Interface replacements in an antibody Fv designed against an archaeal peroxiredoxin

The target is an archaeal protein annotated as a peroxiredoxin, and the sequence used may represent a single domain. The antibody Fv addresses a mostly helical site bordered by loops. All structures and effects on binding described here are computed, and none is measured.

Target sequence: MGEKGISIVISTGTEEKMVMLGVLSQTAVNLGMPLRVFITGTAIPLFLKDGYTKQPVVPAGFEGFMKELREGLIKVKFQGWHELLQNSVKDGDAKVYACSLMSSALNLQKKDFDPIVEDIVGATNFMIQSAENQIIML

Starting design: VH: EVQLVQSGAEVKKPGSSVKVSCKASGGDFRKGAMSWVRQAPGQGLEWMGAIHLKSGRTNYAQKFQGRVTITADESTSTAYMELSSLRSEDTAVYYCARVVLRGHRAEYWGQGTLVTVSS VL: NFMLTQPHSVSESPGKTVTISCTRSSGSIGDTFVQWYQQRPGSAPTTVIYENNKRPSGVPDRFSGSIDSSSNSASLTISGLKTEDEADYYCQSSGELQLVIVFGGGTKLTVL

Binder residues are marked HC (heavy chain) or LC (light chain), and numbering runs sequentially along each chain, without an antibody scheme. In the starting model, CDR-H2 gathers around target Asp91: HC His52 packs against it, HC Ser55 hydrogen-bonds to it and HC Arg57 forms a salt bridge with it. CDR-H3 and the light-chain loops meet the target around Asn30 and Leu31. Each mutant is built on and compared with the current lead, initially the starting design.

The predicted consequence of HC H52A/H104T is greatly weakened binding. In the lead, HC His52 rests against target Asp91 and HC His104 grazes target Asn30. The smaller side chains may leave both sites poorly covered, but the mutant cannot be placed reliably on the target, and the two effects cannot be separated.

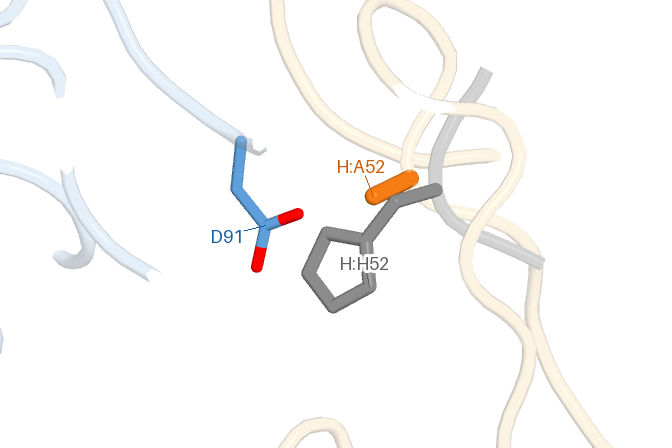
HC H52A beside target Asp91, with the old side chain in gray, the new one in orange and the target in blue. Throughout, dashed lines are the polar contacts of just the one model drawn; the text counts only contacts that most of the models share.

HC S55T/R57L/L101I/R102K is evaluated for its effect on binding, and the computed call is strongly unfavorable. No dependable complex emerges. Leucine cannot reproduce the salt bridge from HC Arg57 to target Asp91, a plausible cost, although the residues that hydrogen-bond to target Asp91 (HC Ser55) and the target Leu31 backbone (HC Arg102) change too.

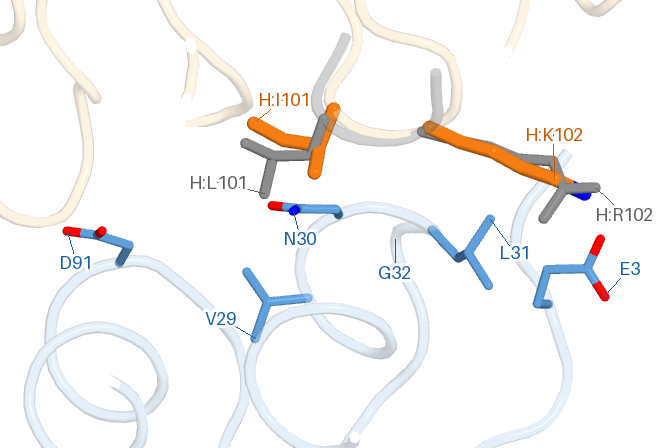
HC R102K and L101I laid onto the lead's pose, near target Glu3, Val29 to Gly32 and Asp91.

For HC R57H/R102G, the predicted effect on binding is highly unfavorable. Histidine is shorter than HC Arg57 and mostly uncharged, making it a weaker partner for target Asp91, while glycine removes the side chain that HC Arg102 lays against target Leu31. Either loss may matter, but the binding mode is too uncertain to tell.

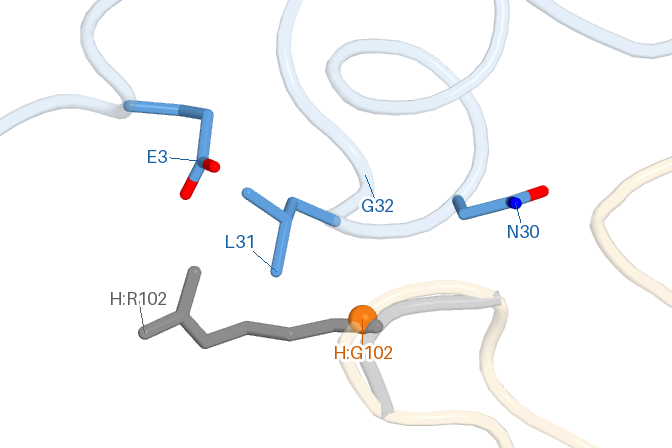
HC R102G with target Glu3, Asn30, Leu31 and Gly32.

Applied to the current lead, HC H52R is predicted to disfavor binding. Locally the arginine looks well suited: it keeps the packing against target Asp91, adds a salt bridge to it and hydrogen-bonds to target Asn30. Elsewhere, however, HC Arg102 and HC Gly103 lose their hydrogen bonds to the backbone of target Leu31 and Asn30, respectively, and LC Phe33 no longer packs against target Leu31. In this background, accommodating the longer side chain may cost more than its new bonds return.

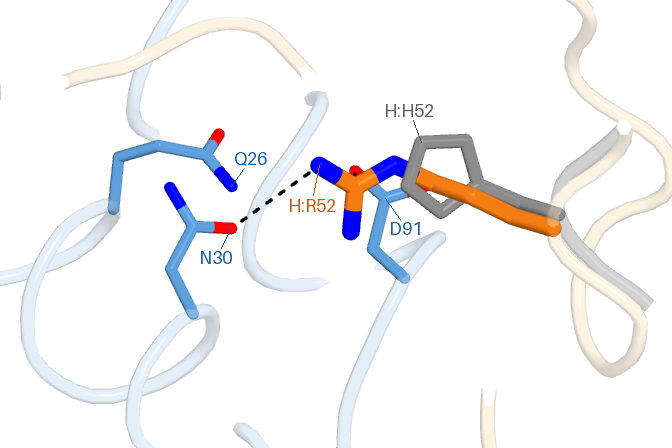
HC H52R with target Gln26, Asn30 and Asp91.

Modeling suggests that, upon HC R57T/LC E96T, the binder loses much of its affinity. Its position on the target becomes ill defined. LC Glu96 bonds to target Asn30 through its backbone, which threonine could in principle also do, so suspicion falls more on the loss of HC Arg57, which lies along target Asn87 and pairs with target Asp91.

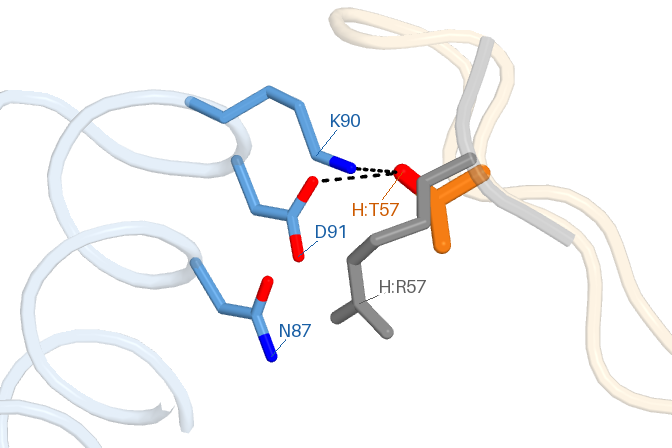
HC R57T with target Asn87, Lys90 and Asp91.

The expected consequence of HC R57G/L101I/R102G/G103A is much weaker binding. Two arginines that contact target Asp91 and Leu31 lose their side chains, and a methyl group is added at HC Gly103, where the backbone bonds to that of target Asn30. Without a credible model of the complex, the damage cannot be apportioned.

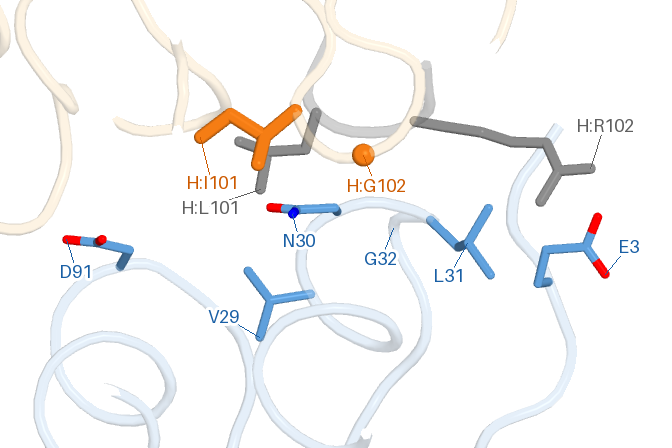
HC R102G and L101I superimposed on the lead's pose, near target Glu3, Val29 to Gly32 and Asp91.

When HC H52F/K54R/S55K/LC E96D is evaluated for binding, the prediction is unfavorable. HC Phe52 still packs against target Asp91, LC Asp96 keeps the backbone bond to target Asn30, and HC Arg54 adds packing against target Gly92 and Asp93. HC Lys55, however, lacks the serine's hydrogen bond to target Asp91. HC Arg102 also trades its bond to target Leu31 for one to target Asn30, and LC Phe33 loses its packing. These losses may outweigh the added contacts.

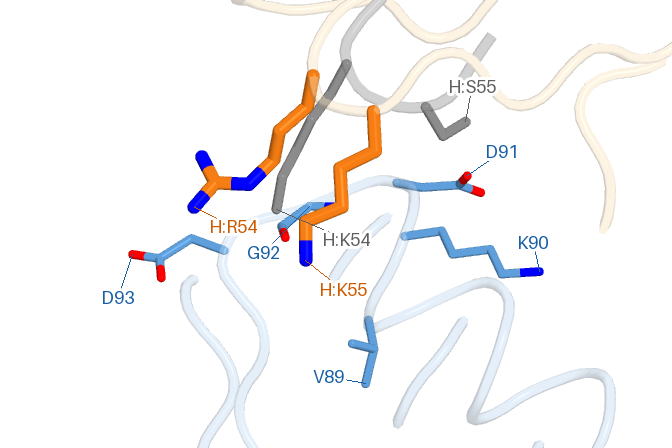
HC K54R and S55K with target Val89 to Asp93.

The computed effect of HC R57N/L101V/H104Y/LC F33Y is very unfavorable for binding. Asparagine has neither the charge nor the reach that HC Arg57 offers target Asp91, and the tyrosines add bulk at positions facing target Asn30 and Leu31. The mutant finds no well-supported placement, so these explanations remain tentative.

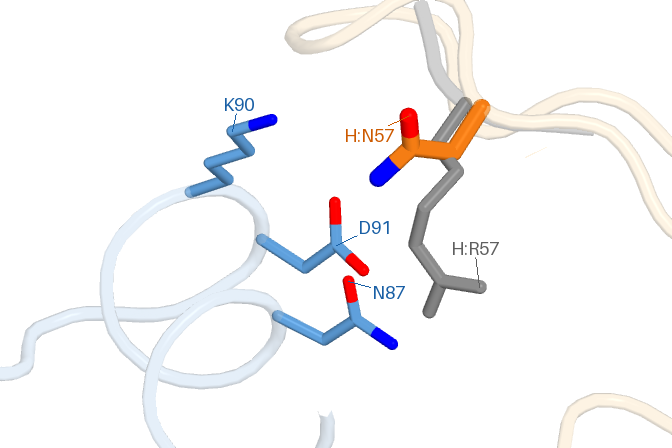
HC R57N with target Asn87, Lys90 and Asp91.

Introduced into the current lead, HC S55K/G103F/LC E96Y/Q98F strongly disfavors predicted binding. The side chains that hydrogen-bond to target Asp91 (HC Ser55) and target Gln79 (LC Gln98) are both replaced, and a large ring appears where HC Gly103 approaches target Asn30. Crowding and lost polar bonds are plausible causes, though no reliable structure confirms them.

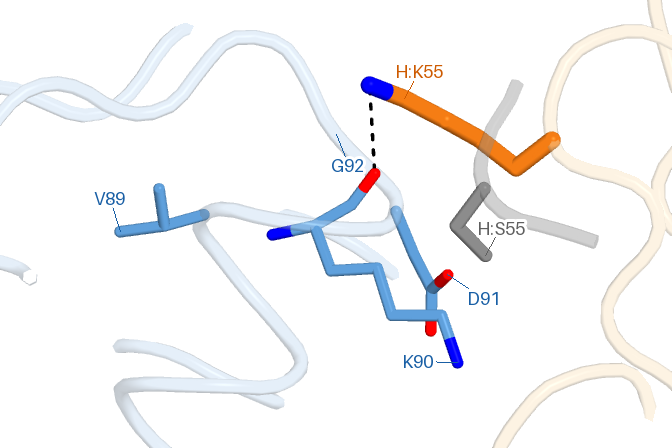
HC S55K with target Val89, Lys90, Asp91 and Gly92.

Modeling suggests that, with HC H52R/V99I/L101R/H104F, the binder gains affinity, and this mutant becomes the current lead. HC Arg52 again links target Asn30 and Asp91, and the same contacts of HC Arg102, HC Gly103 and LC Phe33 are lost as with HC H52R alone. The difference therefore appears to come from the accompanying replacements. HC Phe104 packs against target Asn30, which histidine only brushed, whereas HC Arg101 just reaches that residue and HC Ile99 has no persistent target contact. The phenylalanine is the most visible candidate, but this mutant does not isolate it.

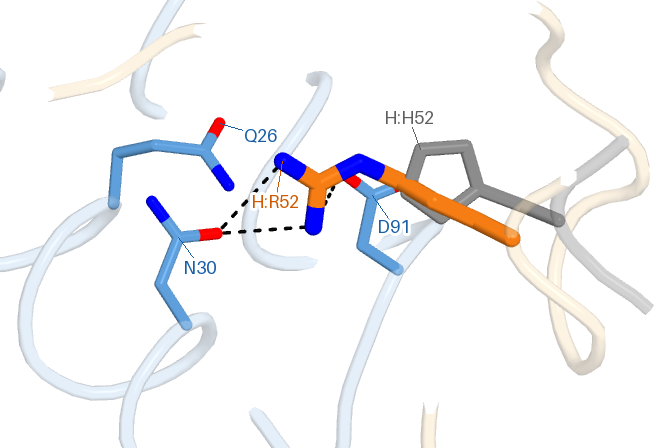
HC H52R in the combined mutant, with target Gln26, Asn30 and Asp91.

The predicted consequence of HC A106L/LC G95E is strengthened binding, and both replacements are carried forward. Neither position touches the target consistently before or after, so the contacts do not explain the gain. An indirect effect on the shapes of CDR-H3 and CDR-L3 is possible.

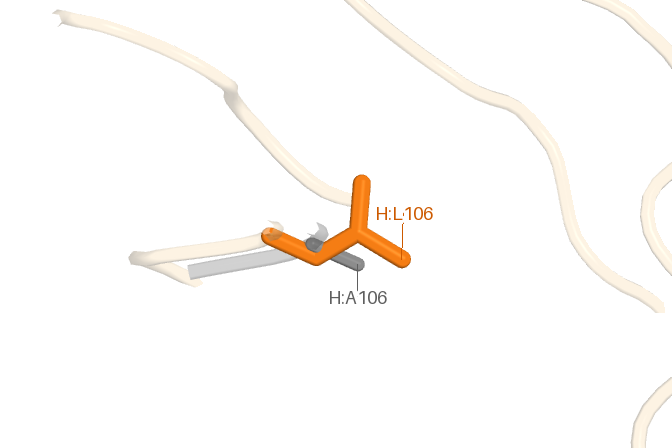
HC A106L, with no target residue close enough to be drawn.

The reversion HC F104H is evaluated next, and the computed call on binding is unfavorable. Packing against target Asn30 dwindles to a glancing contact, and LC Gln98 loses its hydrogen bond to target Gln79. This single replacement supports a contribution from HC Phe104, whose larger, less polar ring probably covers the asparagine better.

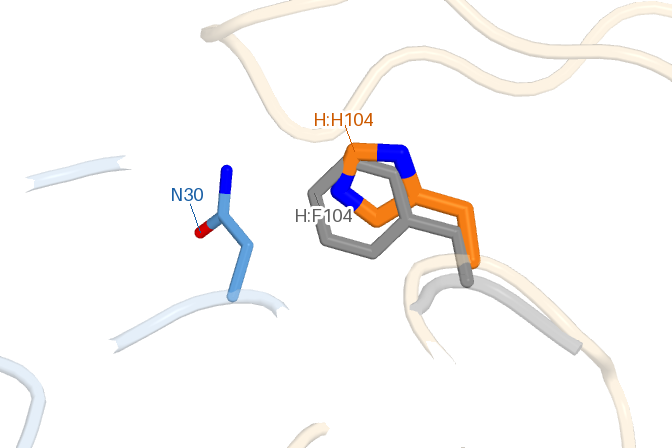
HC F104H with target Asn30.

For HC G103T, the modeled effect on binding is unfavorable. Glycine lightly contacts target Asn30 and Leu31 in the current lead, and threonine retains only the latter. So small a change explains little, but a beta-branched residue may restrict a loop conformation that glycine permits.

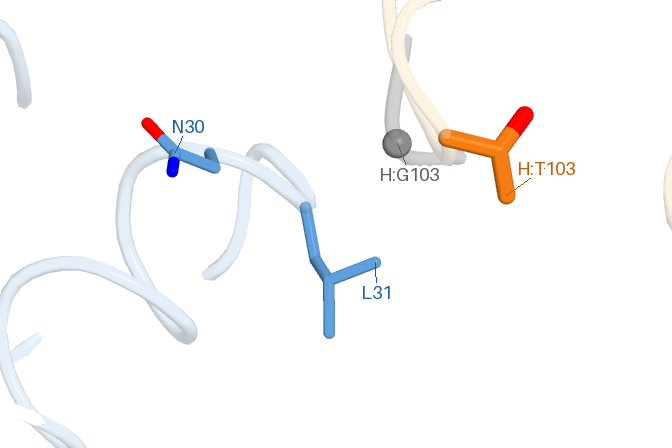
HC G103T with target Asn30 and Leu31.

Applied to the current lead, LC L97Q is expected to disfavor binding severely. LC Leu97 nestles against target Val23, Gln26 and Leu84. Glutamine keeps the backbone hydrogen bond to target Asn30 and adds a bond to target Thr27, but gives up that packing. The patch appears to need a nonpolar side chain, for which an extra hydrogen bond is poor compensation.

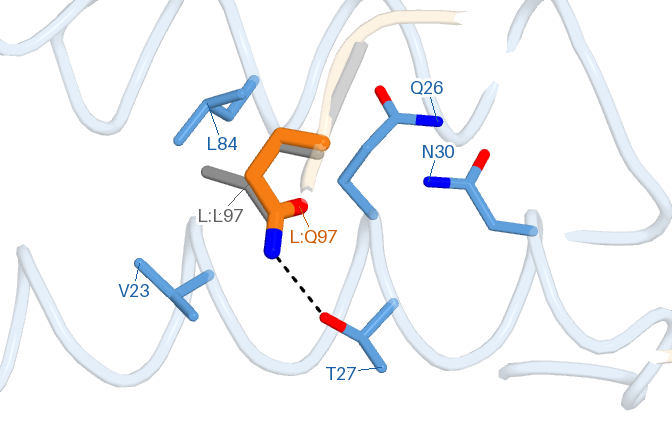
LC L97Q with target Val23, Gln26, Thr27, Asn30 and Leu84.

Modeling suggests that, upon HC R52L/R57N/G103T/LC L97V, affinity falls sharply. Both arginines that pair with target Asp91 are removed, HC Thr103 is already unfavorable alone, and valine has less reach than LC Leu97 toward target Val23 and Leu84. Several anchors probably suffer together, and no trustworthy bound arrangement results.

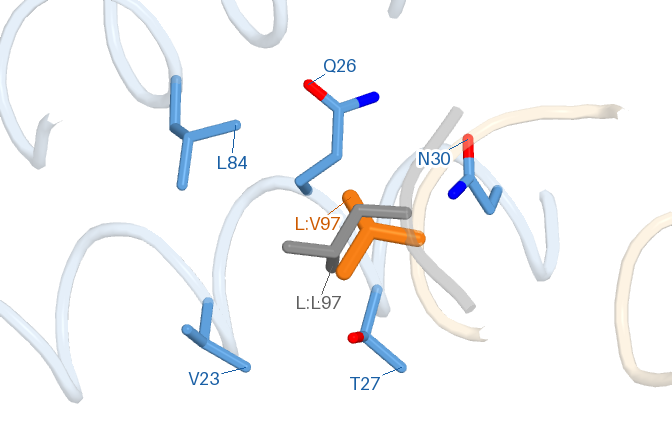
LC L97V with target Val23, Gln26, Thr27, Asn30 and Leu84.

The computed consequence of HC E107Q is stronger binding, and the replacement is kept. Neither side chain makes a lasting contact with the target, but in CDR-H2, HC Lys54 gains a hydrogen bond to the backbone of target Val89. Removing a negative charge may suit a binder that presents basic residues to an acidic partner, although no direct contact establishes this.

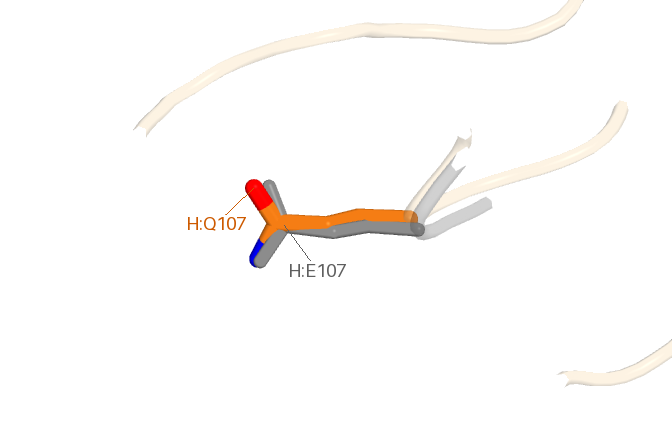
HC E107Q, with no target residue near enough to be shown.

This mutant is the best design overall. It carries HC H52R/V99I/L101R/H104F/A106L/E107Q and LC G95E, is predicted to bind far better than the starting design, and has a confidently modeled interface.

Final design: VH: EVQLVQSGAEVKKPGSSVKVSCKASGGDFRKGAMSWVRQAPGQGLEWMGAIRLKSGRTNYAQKFQGRVTITADESTSTAYMELSSLRSEDTAVYYCARIVRRGFRLQYWGQGTLVTVSS VL: NFMLTQPHSVSESPGKTVTISCTRSSGSIGDTFVQWYQQRPGSAPTTVIYENNKRPSGVPDRFSGSIDSSSNSASLTISGLKTEDEADYYCQSSEELQLVIVFGGGTKLTVL

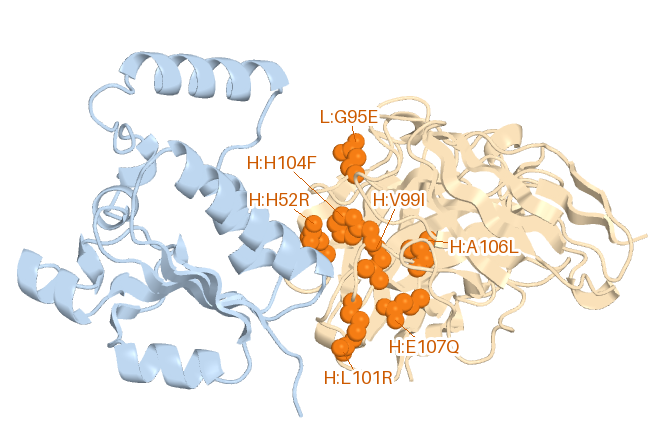
The final complex, with the target in pale blue, the binder in pale orange and side chains that differ from the start as orange spheres.

The predictions favor a binder that surrounds target Asp91 with positive charge and hydrogen-bond donors. Arginines at HC 52 and 57 supply salt bridges, a small hydroxyl at HC 55 adds a hydrogen bond, and HC Lys54 engages the nearby backbone of target Val89 and Gly92. Arginine at HC 52 is part of an improvement only alongside changes in CDR-H3. In the final model, basic side chains also meet target Glu3, through HC Lys31 and HC Arg101, although neither is tested alone. Around target Asn30, the preferred residues are phenylalanine at HC 104 for packing and glycine at HC 103, with HC Arg102 bonding backbone to backbone with target Leu31. A nonpolar leucine at LC 97 covers target Val23 and Leu84, and a polar glutamine at LC 98 reaches target Gln79.

The predictions argue against a polar side chain at LC 97, branching at HC 103 and a return to histidine at HC 104. They also favor retaining HC Arg57, since every mutant lacking it fares far worse, albeit always with other replacements. A new hydrogen bond is best judged against the contacts it displaces, and CDR3 positions that do not touch the target are worth exploring, as they too can improve predicted binding.